The target was a bacterial thioesterase domain-containing protein, and the binder was a nanobody.

Target sequence: MKRSPKTRFKKNDIDKQEYNDSIEAHHEYFVRIYYEDTDSAGIVYYANYLKFVERARTEMMRSLKLTHSELRKKYNIFFAVRNCSIDYLSPAKIDDGLLIRSWVKRILGASLLIDHKIFLEDKCLVNVSLRLAVMNINRKPVRLPDNLRKLFLDLNA

Starting nanobody: QVQLVESGGGSVQAGGSLRLSCAASGSGFEIVSMGWYRQAPGKQRELVAAIFDDGDTVYADFVKGRFTISRDNAKNTVYLQMNSLKPEDTAVYYCKALIEYRSDNYGNYAYWGQGTQVTVSS

The two are predicted to dock like this:
Amino acid sequence: MKRSPKTRFKKNDIDKQEYNDSIEAHHEYFVRIYYEDTDSAGIVYYANYLKFVERARTEMMRSLKLTHSELRKKYNIFFAVRNCSIDYLSPAKIDDGLLIRSWVKRILGASLLIDHKIFLEDKCLVNVSLRLAVMNINRKPVRLPDNLRKLFLDLNA
Amino acid sequence: QVQLVESGGGSVQAGGSLRLSCAASGSGFEIVSMGWYRQAPGKQRELVAAIFDDGDTVYADFVKGRFTISRDNAKNTVYLQMNSLKPEDTAVYYCKALIEYRSDNYGNYAYWGQGTQVTVSS
């Protein structure tokens, strides 16, 4: 089943080399596909990928000690998805084990840009780009706190 | 490939000023953020200041208003104006840039300059 694009002309290891030399994902999250995730065509219903990346994003924040409650209590903020762009490259199906790789790409005033890539083994199935708005309890956009800006800056070694 | 070139280091007496520059060279990329870190002998490297592509800045607590980071987007250059220098500011100062390649779907790439020595004497 697995087909790796490892072999190419003189650049047989370019993707592998770039992968080894590039910034690792800020977080990885595993998802197993069950019947409940699929539609009548036998593949993952397209909207469920949003649920998978939401879990992945939540666990990335948890690993940084930034649970939803910590953000509210300590920083008086929460995140809301302002924009989401999804590119469905290949389908996933029952029993597939998916790896979701996540990065904080940019910090823009009162928002964060986050990328998620969903893999089956070495094959990227779905690309997701999100803009998260930083909101206060009065539902107004606010600047990301300095401590969080510093924290996200340091995710890139 | 991106290269970072720092300049502006040197020796000054306490109370003096220095201005560090860091220029990013190369093509096919956007600068997500640039900043300065420093490392004194026997100490860990620490953030001094950073500027993001939205123009916002962060400073380490020890800066206390003495340093100002700024950026010239046309030249892909970041500056650190260091005023009221103290002997404890003596360190090697490193430029760091976070780069997004226009044709790359991966995360951001971190690049470091070679470092420039700043020495502040009493």
């Amino acid at each position: 089943m697995k087909r790796s694009p490892k072999t190419r002309f003189k650049k047989n290891d370019i993707d592998k080399q770039e992968y080894n030399d590039s910034i690792e994902a800020h977080h990885e999250y595993f998802v197993r596909i069950y019947y409940e995730d699929t539609d009548s065509a036998g593949i993952v219903y397209y909207a469920n990928y949003l649920k998978f990346v939401e879990r992945a994003r939540t666990e990335m924040m948890r690993s940084l000690k930034l649970t939803h409650s910590e953000l509210r209590k300590k920083y008086n903020i929460f995140f809301a998805v302002r924009n989401c762009s999804i590119d469905y490259l290949s389908p996933a199906k029952i029993d597939d084990g998916l790896l979701i790789r996540s990065w904080v790409k940019r910090i823009l005033g009162a928002s964060l840009l986050i990328d998620h890539k969903i893999f089956l083994e070495d094959k990227c199935l779905v690309n997701v780009s999100l803009r998260l708005a930083v909101m206060n309890i009065n539902r107004k956009p606010v600047r990301l706190p300095d401590n969080l800006r510093k924290l996200f800056l340091d995710l890139n070694a | 490939q991106v290269q970072l070139v720092e300049s502006g280091g040197g020796s000054v007496q306490a109370g003096g000023s220095l201005r560090l520059s860091c220029a990013a060279s190369g093509s096919g990329f956007e600068i997500v953020s640039m900043g300065w870190y420093r490392q004194a002998p026997g100490k860990q490297r620490e953030l001094v200041a950073a500027i993001f592509d939205d123009g916002d800045t962060v400073y380490a607590d020890f800066v206390k208003g003495r340093f100002t980071i700024s950026r010239d987007n046309a030249k892909n250059t970041v500056y650190l104006q260091m005023n009221s220098l103290k002997p404890e500011d003596t360190a090697v100062y490193y430029c760091k840039a976070l780069i997004e390649y226009r044709s790359d779907n991966y995360g951001n790439y971190a690049y470091w300059g070679q470092g420039t020595q700043v020495t502040v004497s009493s």

The site combined a strand carrying K105 and R106 with a helix near the target's C terminus, bearing R149, K150, F152 and L153. The nanobody's CDR2 lay against that helix, CDR1 met target R106, and CDR3 reached target I23, K105, K117 and N156. Numbering runs sequentially along each chain and follows no antibody scheme. All structures and outcomes here were computed from predicted interfaces, and none was measured.

The first variant carried L98I, I99V and Y106L in CDR3. L98 had rested against target N156, I99 had no consistent partner, and the Y106 backbone had hydrogen-bonded to target K105. Put simply, the binder was predicted to stick about as before, so the starting design remained the running best. I98 kept the same neighbour, V99 stayed unengaged, and L106 lay against target Y19 and K117, suggesting some tolerance for hydrophobic swaps.

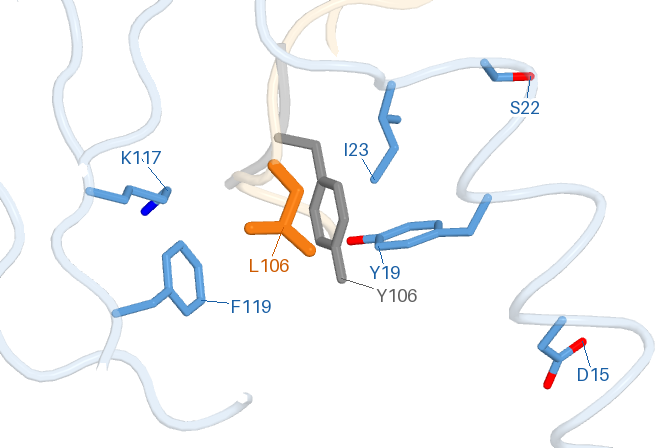
Y106L near target Y19 and K117, with the old side chain gray, the new one orange and target residues blue. Throughout, dashed lines are the polar contacts of just the one model drawn; the text goes by what most predictions agree on, which may be fewer bonds.

Next came F52W and Y109R. F52 had nestled against target I107, R149 and L153, and Y109 against target S22 and I23. Against the running best, this variant's predicted binding was far weaker. W52 kept the same neighbours and R109 hydrogen-bonded to the backbone of target D21, but binder D54 lost its salt bridge to target R149. The larger ring may have disturbed that arginine, though either mutation could be responsible.

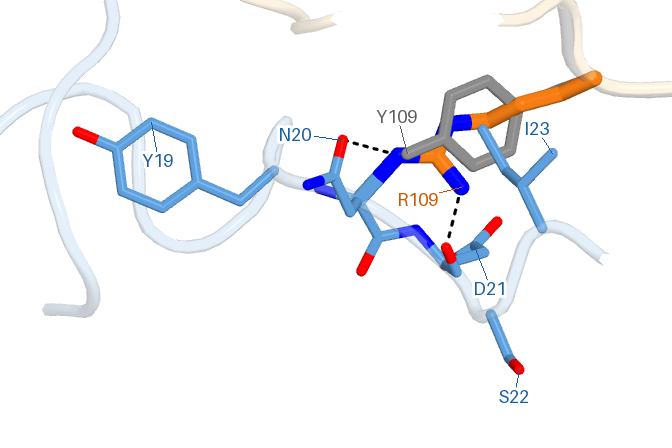
Y109R near target D21, S22 and I23, with the old binder laid onto the new pose.

S33Y and F52M changed a serine that had only grazed target L153 and the phenylalanine leaning on that same leucine. If both were made, binding would probably be severely compromised. The variant could not be placed reliably, so no contacts explain the loss, but tyrosine may have been too bulky and methionine a poor substitute for a flat ring.

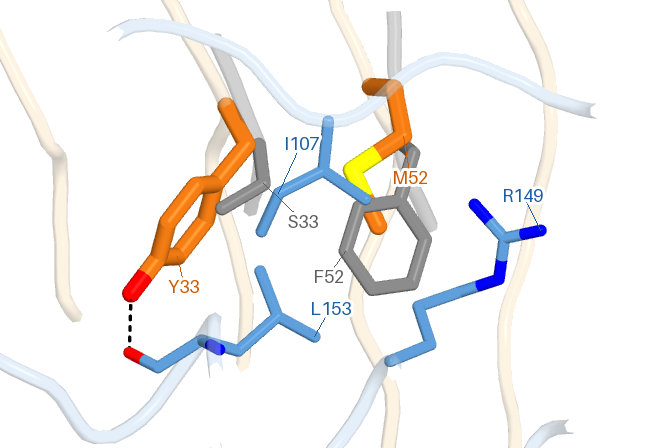
F52M and S33Y beside target I107, R149 and L153.

Another variant combined F52W, V58D and Y106N. Besides the ring against target L153 and the tyrosine backbone-bonded to target K105, it altered V58, which had touched target D146, R149 and K150. When introduced, these mutations greatly impaired predicted binding, leaving no trustworthy pose. An aspartate beside target D146 could have been repelled, adding to any strain from the tryptophan.

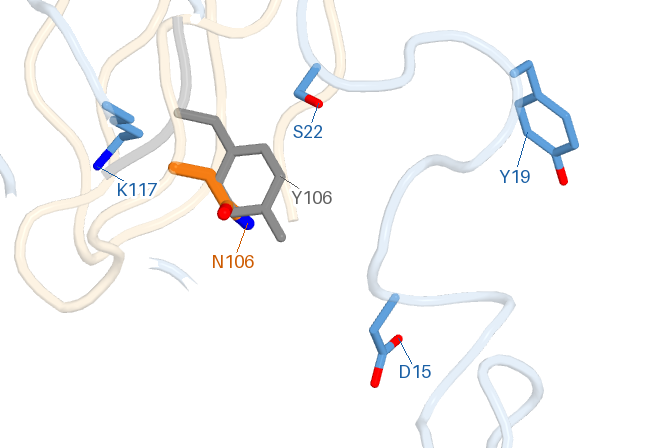
Y106N near target Y19, S22 and K117.

S33K and Y59S replaced the serine near target L153 and a tyrosine whose backbone had bonded to target K150. In short, the binder was expected to stick far less tightly. Its placement became uncertain. Lysine may have brought unwelcome bulk and charge beside the leucine, and the tyrosine ring may have been supporting CDR2.

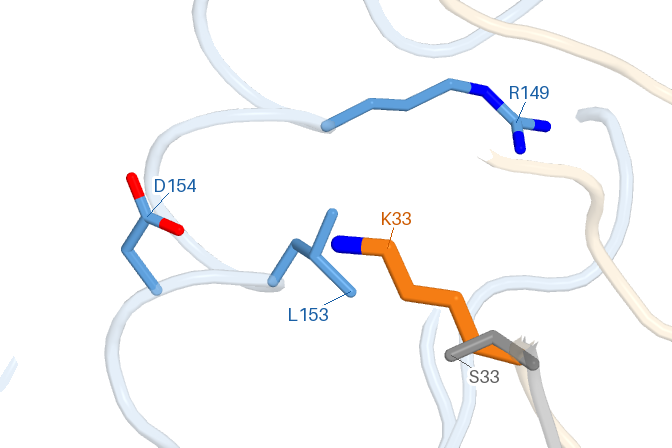
S33K near target R149, L153 and D154, with the variant laid onto the earlier pose.

T57D, V58Y and Y109I followed. The T57 backbone had bonded to target R143, V58 had sat on the helix, and Y109 had touched target S22 and I23. Compared with the running best, the variant bound more weakly in the prediction. D57 kept its bond and I109 met target N20 and I23, but the binder shifted and Y58 lacked the contact with target R149. Hydrogen bonds from binder Y59 and W112 also disappeared, perhaps because the bulkier residue at 58 displaced the nanobody.

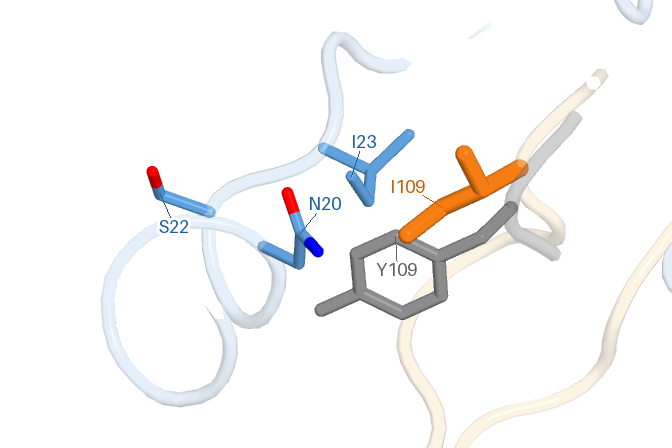
Y109I beside target N20, S22 and I23.

D53T, K96E and L98D each altered a charge. D53 had formed a salt bridge with target R106, while K96 had bonded to the backbone of target N156 and L98 had lain against that residue. Were these mutations made, binding would probably suffer badly. No dependable pose emerged. Plausibly, a salt bridge was forfeited, and glutamate could not replace lysine as a hydrogen-bond donor.

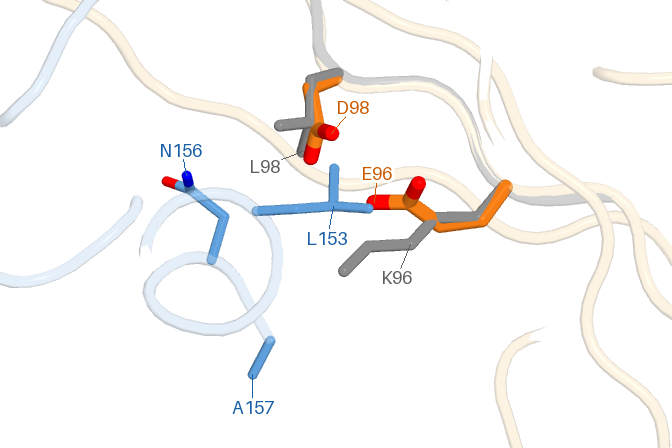
L98D and K96E near target L153, N156 and A157, with the variant laid onto the earlier pose.

The next set was F52L, D54E and A110L. F52 had covered target I107, R149 and L153, D54 had engaged target L108, R149 and the G109 backbone, and A110 had just brushed target I23 and A157. Once introduced, the mutations sharply impaired modelled binding, and the complex was poorly defined. This corner may depend on exact shape and reach, which even similar side chains would alter.

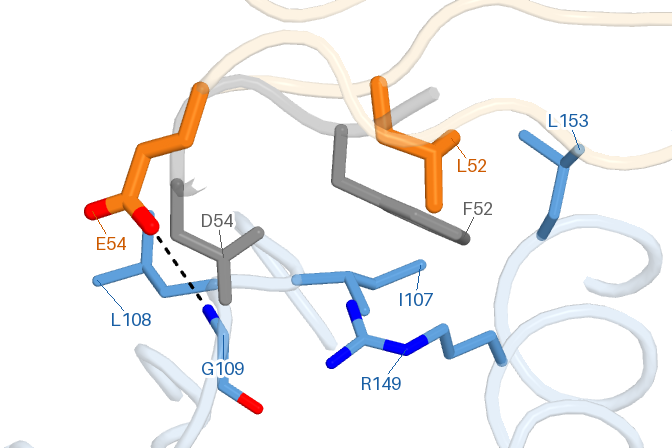
F52L and D54E among target I107, L108, G109, R149 and L153.

V32I, F52M and Y106R changed the valine lying on target R106, the ring against the helix, and the tyrosine backbone-bonded to target K105. Simply put, the predicted grip became far looser. With no reliable pose, the cause was unclear, though losing the F52 ring and adding an arginine near target lysines were both candidates.

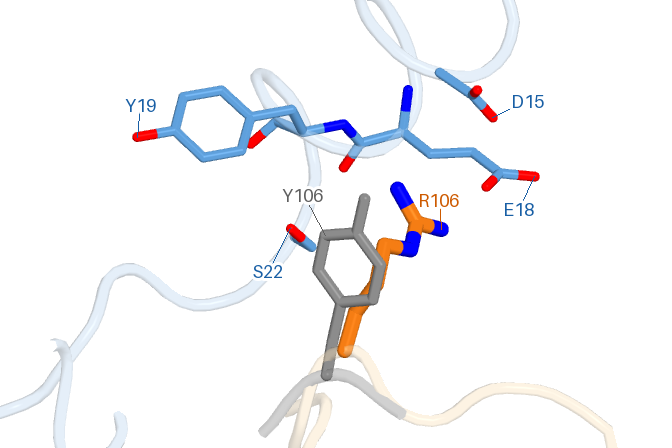
Y106R near target D15, E18, Y19 and S22, with the variant laid onto the earlier pose.

V32N and L98Y replaced the aliphatic side chains touching target R106 and N156, respectively. Set against the running best, this variant was computed to bind far more weakly, and it found no convincing position. Asparagine may have been too polar for its spot, or tyrosine too large.

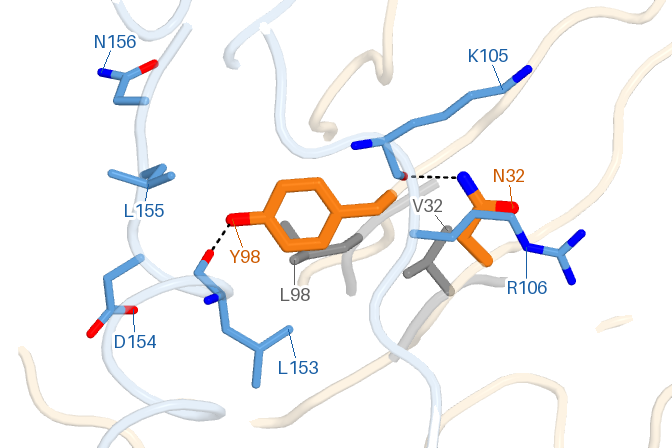
L98Y and V32N near target K105, R106, L153 and N156.

V32W and L98S revisited those neighbours of target R106 and N156. If this pair were made, binding would probably be heavily compromised. The pose was again unresolved. Together with the previous variant, this suggested that at least one of the two positions preferred a medium-sized aliphatic side chain.

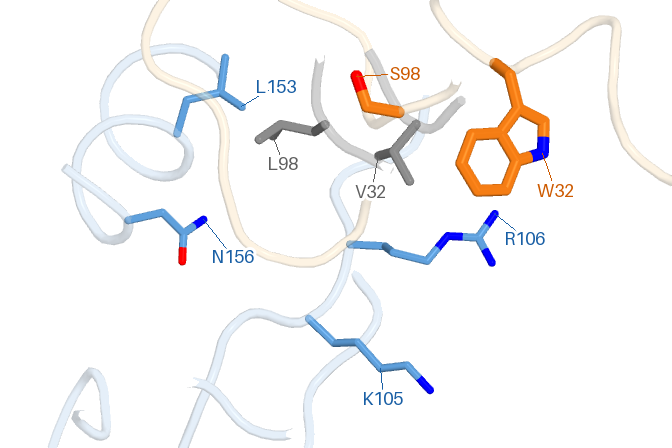
L98S and V32W near target K105, R106, L153 and N156.

K96N, G107E and N108L all fell in CDR3. K96 and N108 had bonded to the backbones of target N156 and K105, respectively, and G107 had skimmed target W103 and K105. Introducing them impaired predicted binding. In a shifted pose, E107 formed a salt bridge with target K117 and L108 met target I23, K105 and N156, but N96 had no stable partner and binder W112 lost its bond to target A157. The new contacts apparently did not repay the lost bonds to the target's backbone.

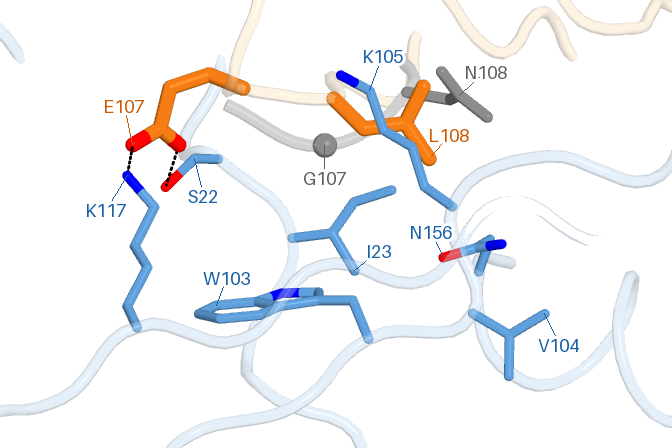
N108L and G107E among target S22, I23, K105, K117 and N156.

D54W and G107Y put aromatic rings in place of the aspartate paired with target R149 and the glycine near target W103. In plain terms, the binder was predicted to hold much less tightly. It could not be positioned with confidence. Tryptophan cannot supply the salt bridge, and either ring may have crowded its loop.

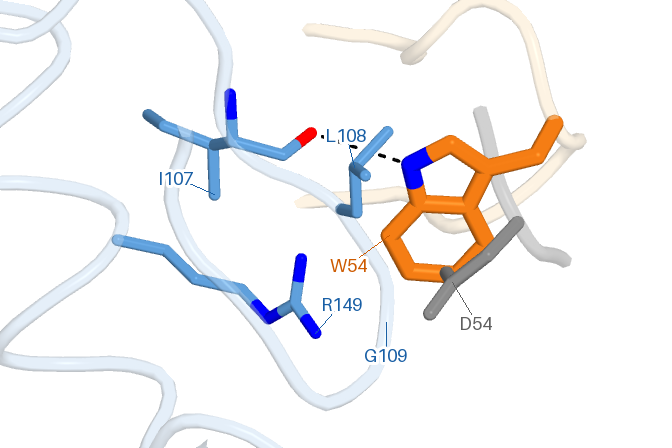
D54W beside target I107, L108, G109 and R149.

V32I and S103R came next. V32 had leaned on target R106, while S103 had no lasting contact. Versus the running best, the variant was predicted to bind more tightly, and both mutations were carried forward. R103 touched target K16, and the pose shifted so that binder I32, F52 and L98 all met target F152. Binder K96 gained a bond to the backbone of target L153, although binder Y37 and W112 lost their hydrogen bonds. The hydrophobic cluster around F152 was a plausible source of the gain, but neither mutation was tested alone.

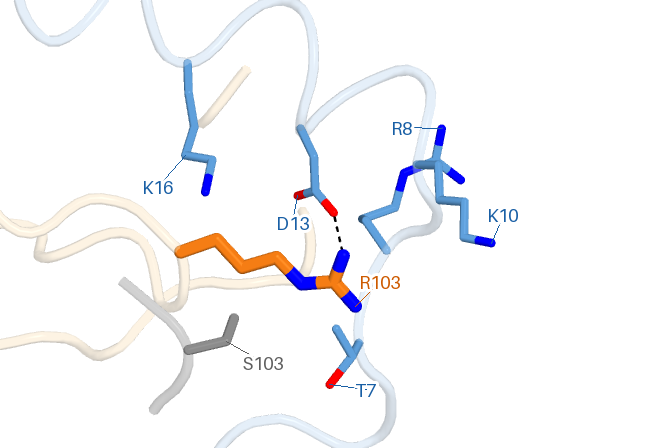
S103R near target K10, D13 and K16.

On this new background came F29L, F52M and R103Y. F29 had no regular partner, F52 had contacted target R149, F152 and L153, and R103 had touched target K16. With these made, binding would probably be greatly weakened. No pose was reliable enough to interpret, but removing a ring from the new cluster seemed a likely contributor.

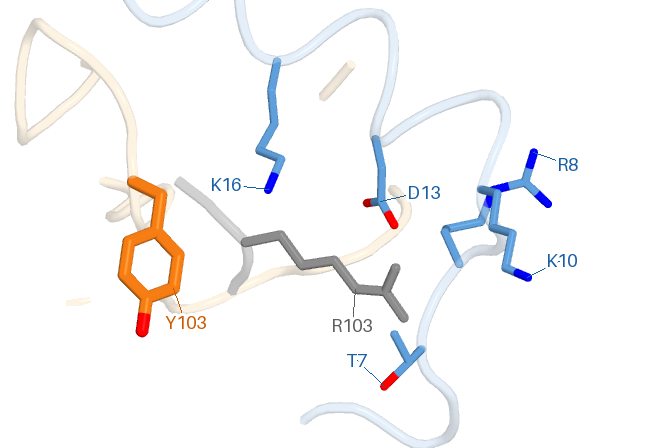
R103Y near target K10, D13 and K16, with the variant laid onto the earlier pose.

L98I and Y106F altered a leucine that now touched target F152 and N156 and a tyrosine that now touched target N20 and K117. When introduced, they strongly impaired computed binding. F106 met target Y19 and K117, and the binder moved so that I32, F52 and I98 all lacked contact with target F152. The loss of that cluster may explain why such small changes cost so much, when similar ones had been neutral before it existed.

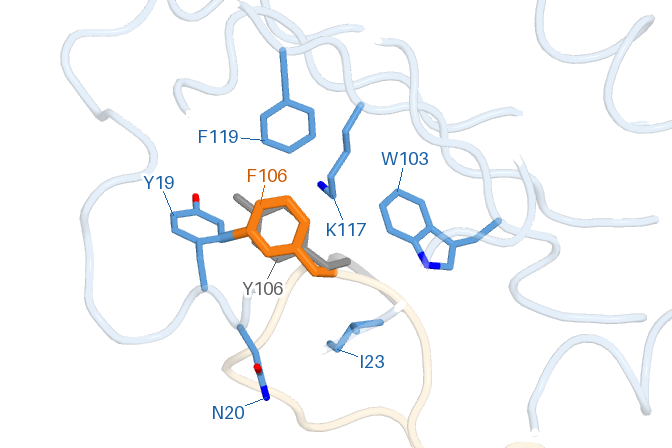
Y106F among target Y19, N20, I23 and K117.

The following variant combined S33A, L98I and E100I. S33 had grazed target L153, L98 had touched target F152 and N156, and E100 had formed salt bridges with target K105 and R106. Put simply, it was predicted to stick more tightly, and it became the running best. In the adjusted pose, I100 lay against target K105 and R106, presumably along their aliphatic stems, and I98 retained target F152. A33 still only brushed target L153, but binder A50 now packed against it, and binder Y37 and N108 bonded to target D154 and H26, respectively. Nonpolar packing may have been worth more than the salt bridges, although no single mutation could be credited. L98I had now appeared in neutral, worse and better variants, so its company evidently mattered.

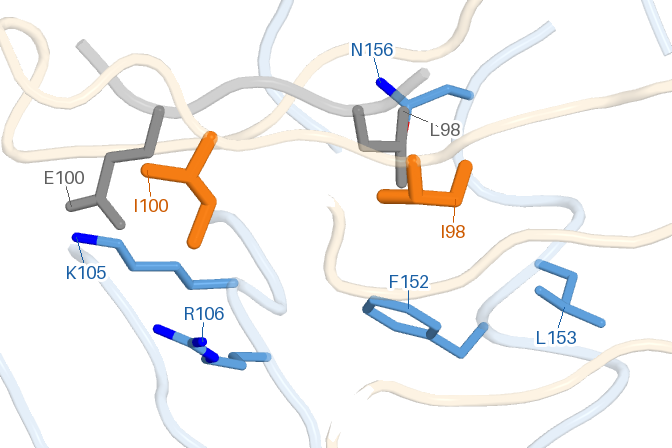
L98I and E100I beside target K105, R106, F152, L153 and N156.

F52V, V58I and Y106W were then tried on that design. F52 had contacted target R149, F152 and L153; V58, target D146, R149 and K150; and Y106, target D115, K117 and N127. Next to the running best, this variant's expected binding was far weaker. W106 added target V128, but V52 kept only target L153 and I58 only target R149. Binder I32 also lost target F152, and binder L47 and A50 lost target L153. Valine was probably too small to sustain the packing along the helix.

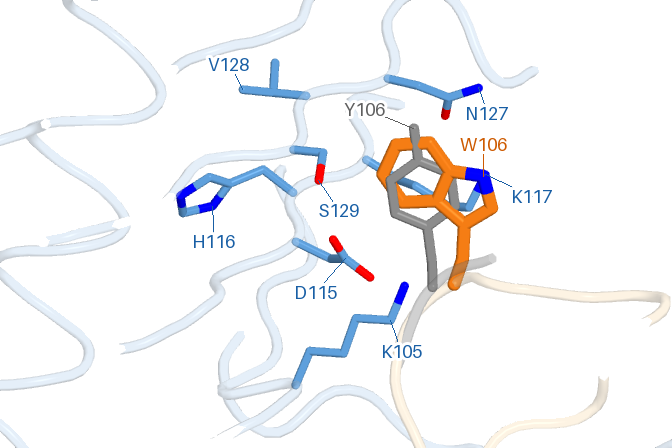
Y106W near target D115, K117, N127 and V128.

The best design overall therefore carried V32I, S33A, L98I, E100I and S103R. It was predicted to bind far better than the start, with a confidently modelled interface.

Final nanobody: QVQLVESGGGSVQAGGSLRLSCAASGSGFEIIAMGWYRQAPGKQRELVAAIFDDGDTVYADFVKGRFTISRDNAKNTVYLQMNSLKPEDTAVYYCKAIIIYRRDNYGNYAYWGQGTQVTVSS

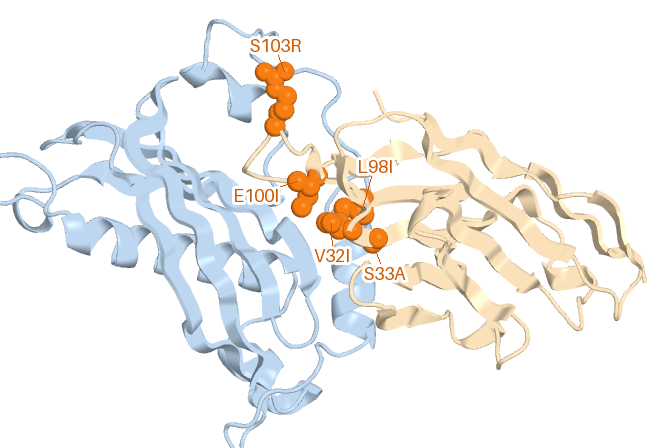
The whole final complex, with the target pale blue, the binder pale orange and the side chains that differ from the start as orange spheres.

For this target, the predictions favored a hydrophobic core over F152 and L153, supplied by binder I32, L47, A50, F52 and I98. That meant medium-sized aliphatic side chains at binder positions 32 and 98, a small one at 33, and phenylalanine at 52. Around the core they favored acidic binder residues facing target arginines: E30 and D53 toward R106, D54 toward R149, and D56 toward R143 and R149. Binder position 100 could be nonpolar against target K105 and R106, V58 sat on the helix, and binder K96 and N108 held the target's backbone through hydrogen bonds. Binder R103 had no steady contact in the final complex, so its value remained uncertain.

The predictions disfavored every variant that replaced binder F52, although it was never changed alone. With the same caveat about combined mutations, they argued against bulk at binder position 33, polar or aromatic residues at 32 and 98, and giving up D53, D54, V58 or K96. Extra contacts at the rim were not predicted to compensate for a looser hold on the target's C-terminal helix and tail.